A valine on the last strand of the target, a universal stress protein from Paenibacillus, offers its backbone for hydrogen bonds, letting a binder strand pair alongside it. The binder here is a 63-residue minibinder. Every structure is a prediction, and every outcome is inferred from those predictions rather than measured.

Target sequence: MLMLFRHILAAYDGSVQAKRALEKSVQMVDSCSGTKLTVIHAVNLYPLAAGDIMIAPTDAMSESALKRGEELLEEARLYTEGLCRVNTEMIHGSPSKVIIQQAAERGCDLIVVGSRGLGPIQGAMLGSVSRYVVQYAKVPVLVIK

Starting binder: MRRRREESARALHEALRLAHRLQRSGEPPPAALRHMRFDVPDLGGRLEIRYNEADGYYEAVLR

Folding the sequences together gives this model.
């Protein structure tokens, strides 16, 4: 059996498109025996910035974001149940940068993203995270609509 | 079943590598691109390589 991808990174934020992307990633791992799958949820604990000023989150905001992230990782774990080479991780930082940095650090040879995230959805346009990833990733990117 | 799955995996791999090469090179979209079809029945769809003229990037999209 030819192993065409060694390590796939799937980005997950719980959106419909991200769920589809994760499902397709699972199908690809089953097709490529021995392929590793890493599922990343990026949590940005500093979502507010005004120019040169970072606005620190409150303890309550941090707890809420981390709890939601843990719930999303449990969802991802259920989608990937039964795979032998999978891990799910929550990484702190801006989603677009986290995805690119983590793919490079782990030696991933494919990134899988949904076309849009959790925001309001307009037509077939890519969301800002997936557009950034497509433009700046150093490995192939598969976009799931 | 195994042969079709391997053929789909190779088609997907070829298309993704092409899209990435085009994206990294910055070359204008070749005319042949719109005639290239990448069927991926194991994933229930077709992979398309698209060029976004407004923003100037290539994307590989599974539909």
């Amino acid at each position: 059996m030819l192993m065409l991808f060694r390590h796939i990174l799937a980005a997950y934020d719980g959106s419909v498109q991200a769920k589809r992307a994760l499902e397709k990633s699972v199908q690809m791992v089953d097709s490529c025996s021995g392929t590793k799958l890493t599922v990343i949820h990026a949590v940005n604990l500093y979502p507010l910035a005004a120019g040169d000023i970072m606005i620190a989150p409150t303890d309550a905001m941090s707890e809420s974001a981390l709890k939601r992230g843990e719930e999303l990782l449990e969802e991802a774990r259920l989608y990937t149940e039964g795979l032998c080479r999978v891990n799910t991780e929550m990484i702190h930082g801006s989603p677009s940068k986290v995805i690119i940095q983590q793919a490079a650090e782990r030696g991933c040879d494919l990134i899988v993203v949904g076309s849009r995230g959790l925001g309001p959805i307009q037509g077939a346009m890519l969301g800002s995270v997936s557009r950034y990833v497509v433009q700046y990733a150093k490995v192939p990117v598969l976009v799931i609509k | 079943m195994r042969r079709r799955r391997e053929e789909s995996a190779r088609a997907l791999h070829e298309a993704l590598r092409l899209a990435h090469r085009l994206q990294r090179s910055g070359e204008p979209p070749p005319a042949a691109l719109r005639h290239m079809r990448f069927d991926v029945p194991d994933l229930g769809g077709r992979l398309e390589i698209r060029y976004n003229e407004a923003d100037g990037y290539y994307e590989a999209v599974l539909r």

The binder's third strand pairs with that valine, target Val143, through Ala60 and Leu62. Its first helix lies across target Phe5, Leu110 and Leu142, and its loops reach target Lys24 and Arg131. Each mutant is built on and compared with the baseline, the best design so far. All swaps are in the binder.

Leu16 to Pro with Gln23 to Arg, both in the first helix, ranks far lower than the starting design. Leu16 rests on target Phe5, Leu110 and Leu142, while Gln23 only grazes target Val134 and Gln135. The mutant cannot be placed reliably on the target. Proline lacks the backbone NH that a helix needs, making it the likelier cause, but the two swaps are not separated.

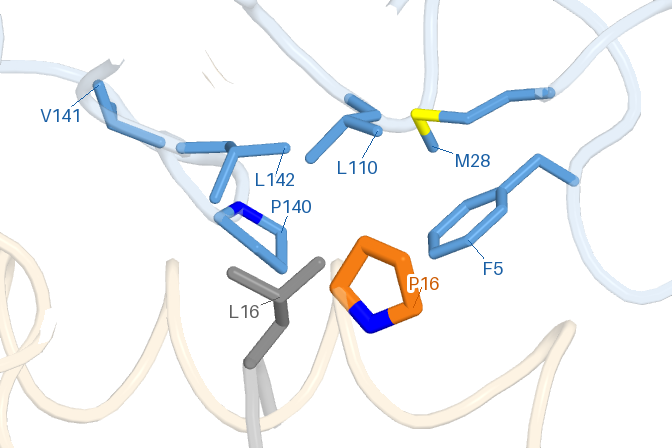
Leu16 to Pro, overlaid on the earlier pose, with the old side chain gray, the new one orange, and target residues including Phe5, Leu110 and Leu142 blue. These views use one predicted model apiece and draw its polar contacts as dashes; the description keeps to bonds found in a majority of the models.

Asp55 to Gln, in the loop before the third strand, ranks lower. The aspartate forms a salt bridge with target Arg131, and with glutamine the binder's position becomes uncertain. A neutral amide cannot supply the charge pairing, which may be what this baseline needs.

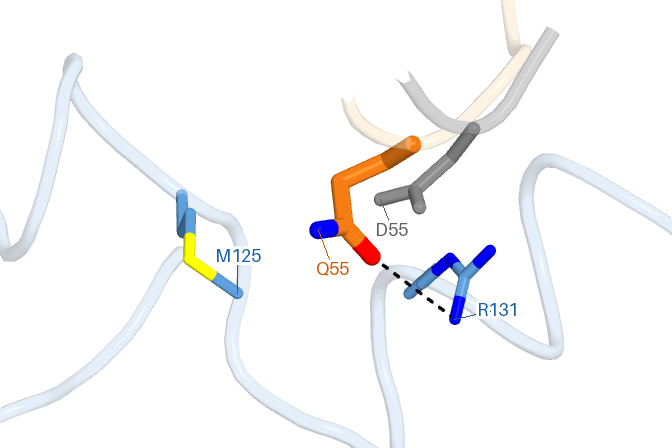
Asp55 to Gln, with target Met125 and Arg131.

Glu59 to Phe, in the third strand, is predicted to stabilize the complex greatly and becomes the baseline. Glutamate touches only target Leu126, whereas the ring covers target Met125, Leu126 and Val134. The gain probably comes from matching a greasy patch with a large nonpolar side chain in place of a charge. Further along the strand, binder Leu62 gains a backbone hydrogen bond to target Lys145, while binder Val61 loses contact with that lysine.

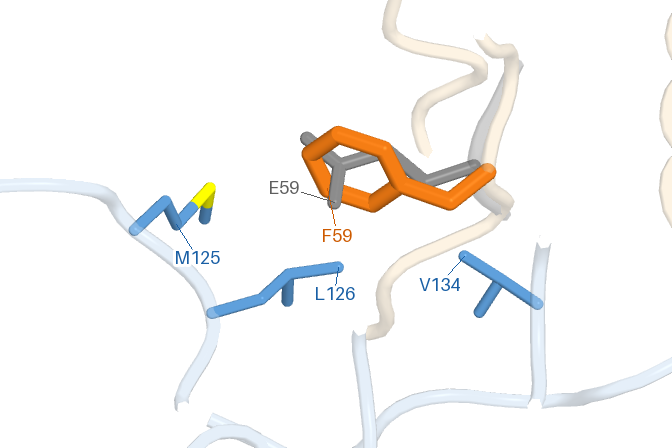
Glu59 to Phe, with target Met125, Leu126 and Val134.

His13 to Phe in the first helix, together with Ala60 to Val in the third strand, ranks far lower. Either ring at position 13 lies against target Leu4 and Phe5, and position 60 keeps its backbone pairing with target Val143. The helix gains some packing, though binder His20 loses its hydrogen bond to the backbone of target Val139. These small shifts neither explain so large a drop nor single out one swap.

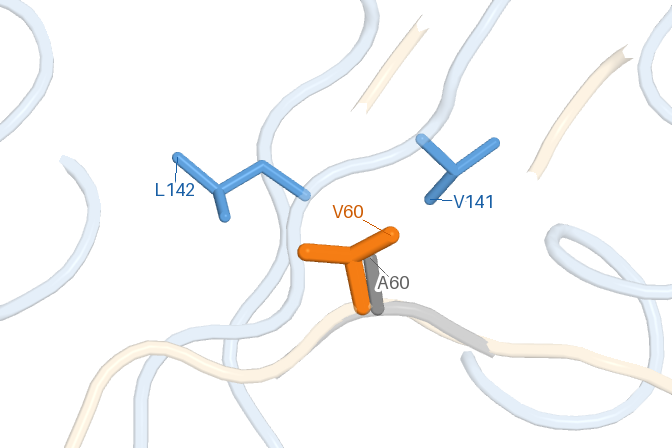
Ala60 to Val, with target Val141 and Leu142.

Asp55 to Glu leaves the ranking about the same, so Asp55 stays. In this baseline the aspartate only brushes target Arg131, and the longer glutamate reaches it to form a salt bridge. Restoring the bridge brings no evident benefit, perhaps because it matters less once binder Phe59 is present.

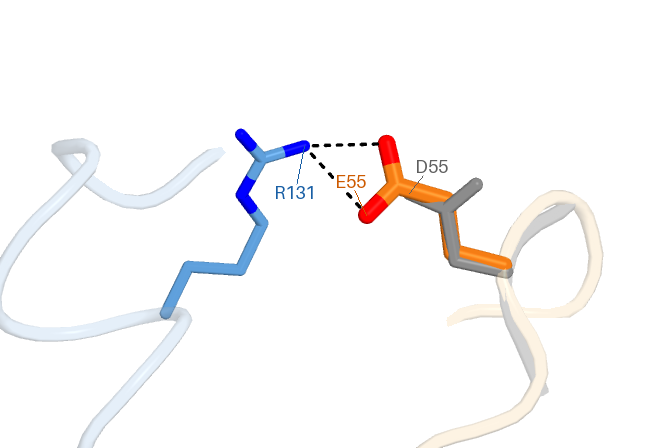
Asp55 to Glu, with target Arg131.

Leu43 to Lys, in a binder loop, is predicted to destabilize the complex severely. Leucine sits against target Gln27 and Met28, and its backbone hydrogen-bonds to target Lys24. Lysine keeps only a glancing contact with Lys24. It probably suffers both from lost nonpolar packing and from bringing one positive charge toward another.

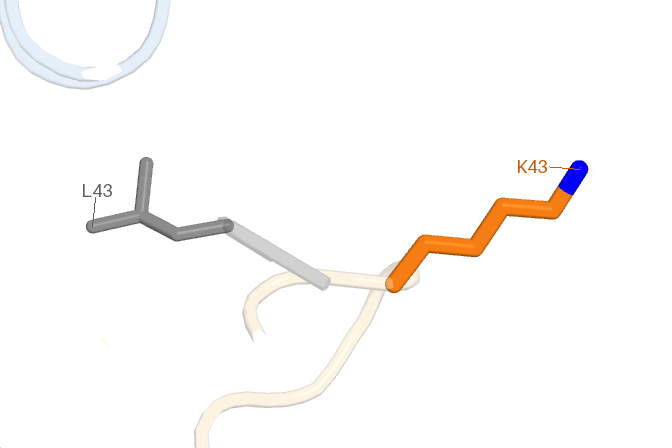
Leu43 to Lys, with the old binder overlaid on the new pose and no target residue near enough to draw.

Ala60 to Arg ranks far below the baseline. Alanine pairs with target Val143 through its backbone, and the mutant has no dependable docked structure. Arginine could form the same bond in principle, so its long, charged side chain is presumably hard to accommodate where the strands meet.

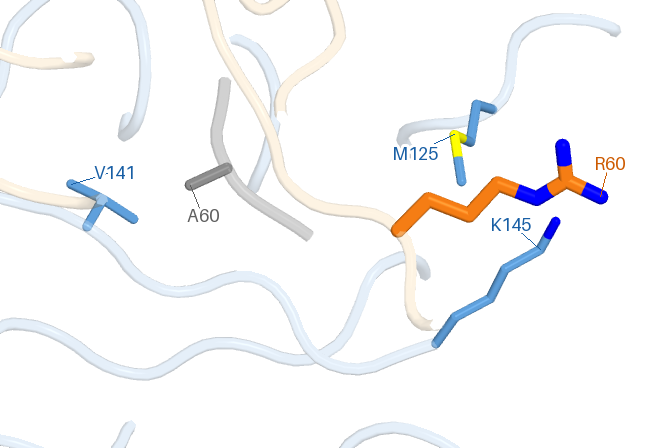
Ala60 to Arg, overlaid on the earlier pose, with target Met125, Val141 and Lys145.

Phe59 to Tyr ranks about level and is not kept. Tyrosine still covers target Leu126 and Val134 but no longer packs against target Met125. This suggests that the aromatic ring is the useful feature and that the patch tolerates an added hydroxyl.

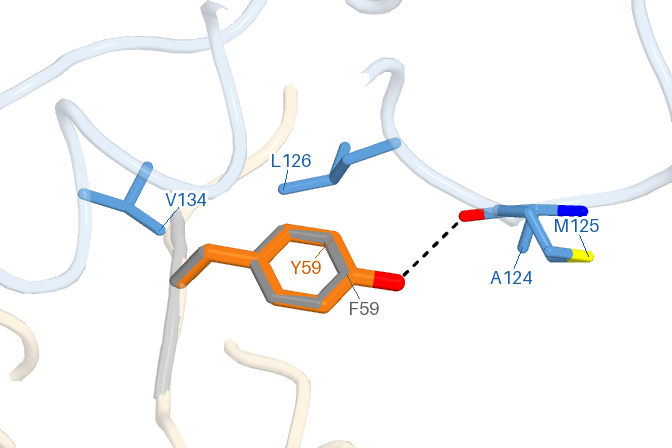
Phe59 to Tyr, with target Ala124, Met125, Leu126 and Val134.

Leu62 to Ala, near the end of the third strand, is predicted to destabilize the complex. The backbone bonds to target Val143 and Lys145 survive, but the packing against target Lys24 and Ile144 goes, and binder Leu43 comes away from target Gln27 and Met28. New contacts from binder His13, Val61 and Arg63 do not compensate. The leucine side chain seems to add something that strand pairing alone cannot.

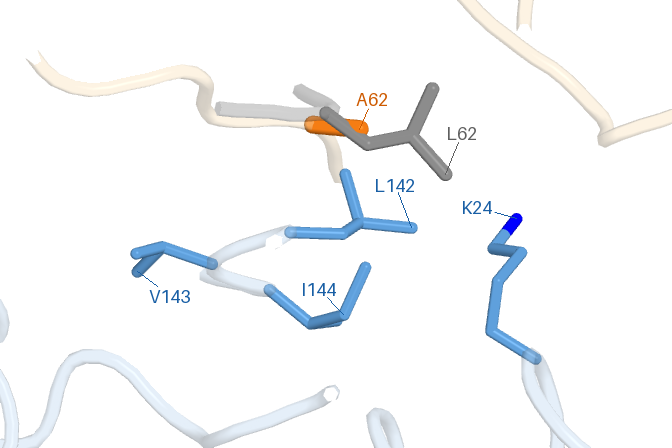
Leu62 to Ala, with target Lys24, Leu142, Val143 and Ile144.

Ser8 to Thr with Ala9 to Glu, early in the first helix, makes little difference to the ranking, and neither is kept. Position 8 has no lasting target contact in either form, and position 9 trades target Met1 for Leu4. This stretch appears to tolerate polar side chains.

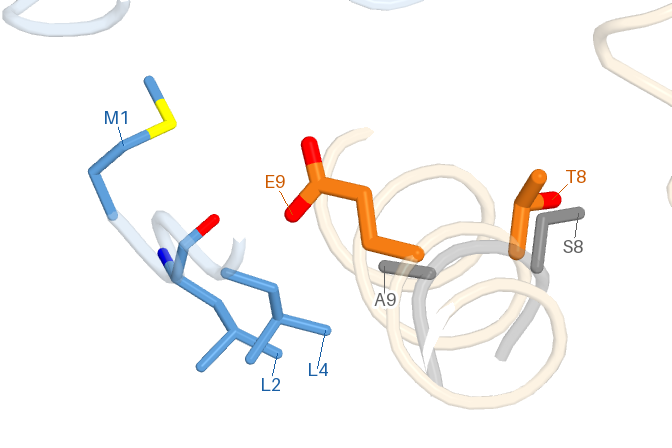
Ser8 to Thr and Ala9 to Glu, with target Met1, Leu2 and Leu4.

With Arg50 to Tyr, in the second strand, the design ranks much lower. Arginine just skims target Met125, and tyrosine makes no consistent contact, so the local picture explains little. Elsewhere, binder Leu43 loses its packing against target Gln27 and Met28, while binder His13 gains a hydrogen bond to the backbone of target Leu4. The swap may act indirectly, by changing how the binder sits.

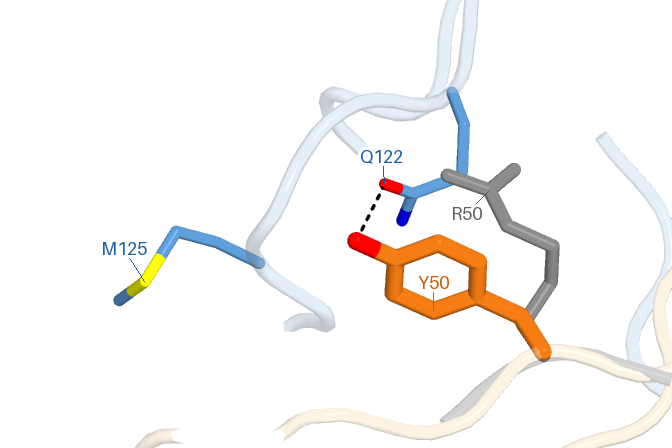
Arg50 to Tyr, with target Gln122 and Met125.

Leu16 to Glu is predicted to destabilize the complex greatly. Leucine nestles among target Phe5, Leu110 and Leu142, whereas the mutant finds no convincing placement. Burying a carboxylate there would strip away its water without offering a partner, the likely reason for the loss.

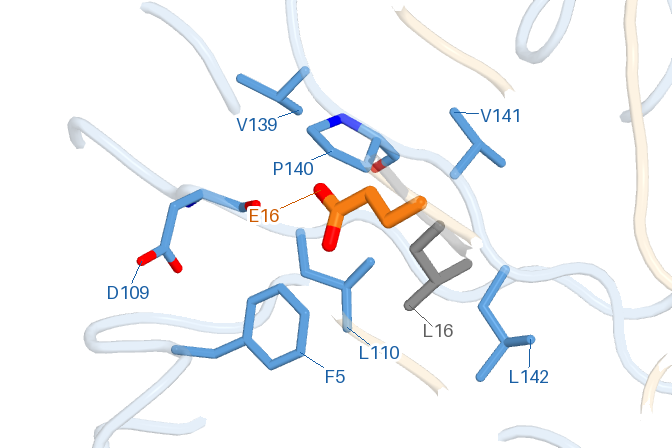
Leu16 to Glu, overlaid on the earlier pose, with target residues including Phe5, Leu110 and Leu142.

Leu16 to Met with Arg50 to Lys ranks lower. Methionine keeps leucine's partners and adds target Pro140 and Val141, and lysine settles against target Met125. Further packing appears elsewhere, but binder His20 loses its bond to the backbone of target Val139. Broader contact does not make a better design here, and the cost cannot be assigned to either swap alone.

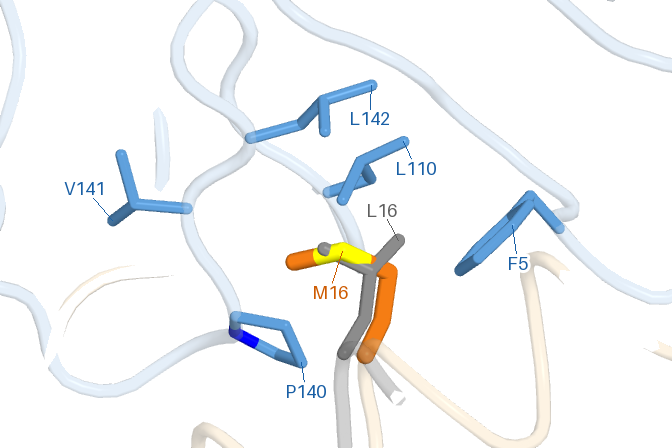
Leu16 to Met, with target Phe5, Leu110, Pro140, Val141 and Leu142.

Ala60 to Trp ranks far lower. In place of alanine's backbone pairing with target Val143, the prediction gives no trustworthy arrangement of the two chains. Tryptophan and arginine differ in chemistry but fare alike, which points to size as the problem.

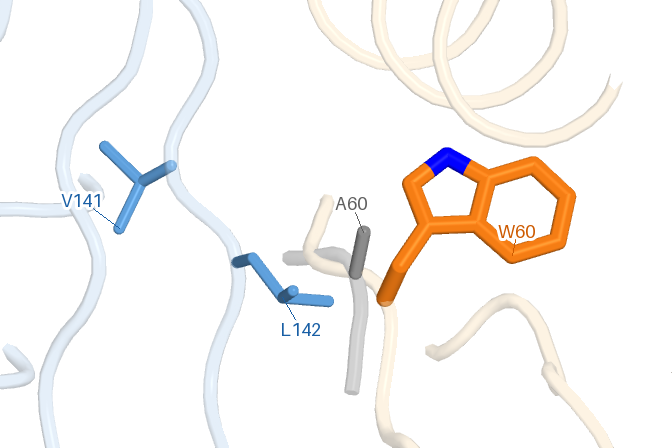
Ala60 to Trp, with target Val141 and Leu142.

Ala9 to Leu with His13 to Phe ranks higher, and both swaps enter the baseline. Position 9 leaves target Met1 for a light touch on target Met28, while Phe13 keeps histidine's partners, target Leu4 and Phe5. Binder Arg5 gains a hydrogen bond to the backbone of target Gln27, and binder Leu12 loses contact with target Met28. A more hydrophobic helix face may suit these nonpolar residues, though neither swap can take the credit alone. Since Phe13 is acceptable here, Val60 becomes the likelier cause of the drop in the earlier mutant that combined them.

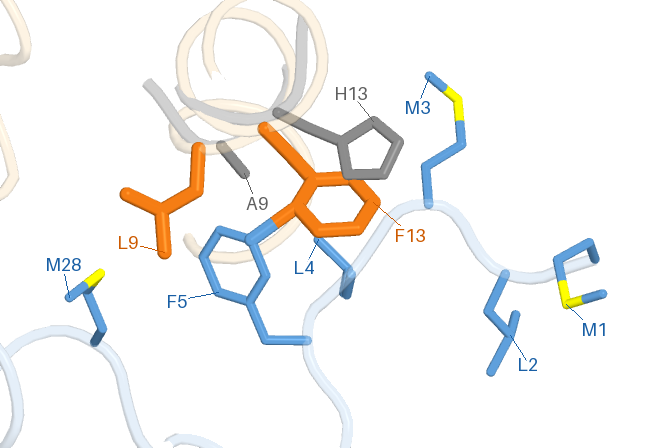
Ala9 to Leu and His13 to Phe, with target residues including Met1, Leu4, Phe5 and Met28.

Asp55 to Glu with Val61 to Ile ranks about even with the new baseline, and neither is carried forward. Glutamate again turns a faint contact with target Arg131 into a salt bridge. In the third strand, isoleucine keeps valine's contact with target Val143 and extends to target Lys145. These additions may be too exposed to count for much.

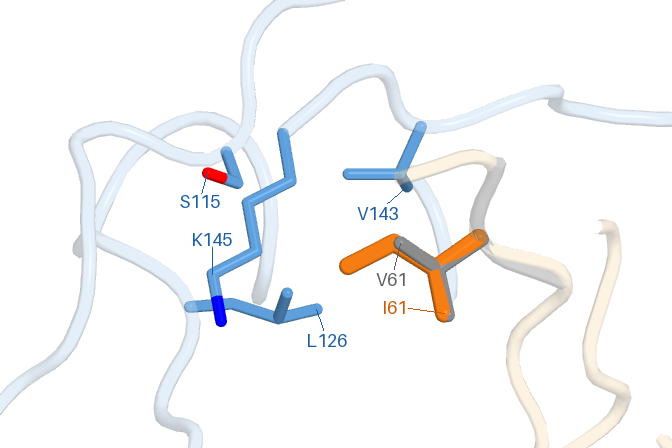
Val61 to Ile, with target Ser115, Leu126, Val143 and Lys145.

Ala32 to Glu with Val61 to Ile leaves the ranking essentially unchanged, and the baseline stands. Position 32, in the second helix, has no persistent target contact with either side chain. Isoleucine now reaches target Met125 and Lys145 as well as Val143, yet valine appears to be enough.

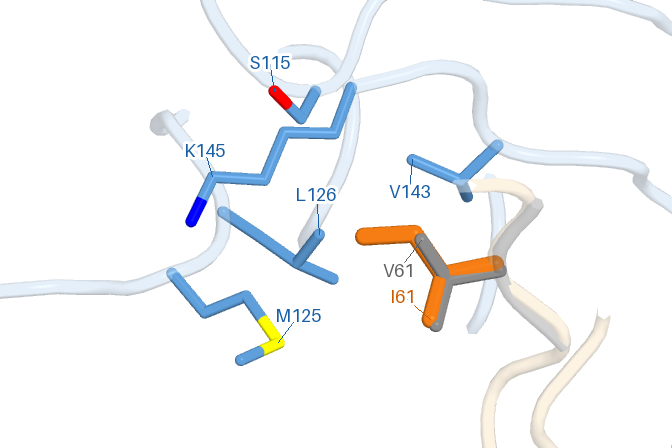
Val61 to Ile, with target Ser115, Met125, Leu126, Val143 and Lys145.

The best design overall carries Ala9 to Leu, His13 to Phe and Glu59 to Phe. It ranks far higher than the start, and its interface is predicted with confidence.

Final binder: MRRRREESLRALFEALRLAHRLQRSGEPPPAALRHMRFDVPDLGGRLEIRYNEADGYYFAVLR

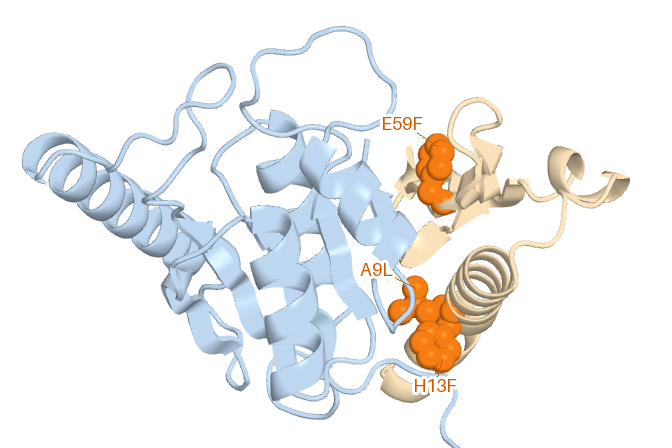
The final complex, with the target pale blue, the binder pale orange, and the side chains that differ from the start as orange spheres.

The predictions favor a binder that pairs a strand with target Val143 and Lys145 and surrounds that pairing with nonpolar packing. On the binder strand, they favor an aromatic ring at position 59, Phe or Tyr, over target Leu126 and Val134, the clearest gain from a single swap. Position 60 does best as a small alanine, position 61 accepts Val or Ile, and position 62 prefers leucine to alanine against target Lys24 and Ile144. Away from the strand, they favor binder Leu16 among target Phe5, Leu110 and Leu142, binder Leu43 against target Gln27 and Met28, and the pairing of Leu9 with Phe13 on the first helix. An acidic residue at binder position 55, Asp or Glu, suits the neighborhood of target Arg131.

The predictions argue against bulk at binder position 60, charge in place of Leu16 or Leu43, tyrosine in place of Arg50, and probably proline within the first helix. They give no reliable reward for extra contacts alone.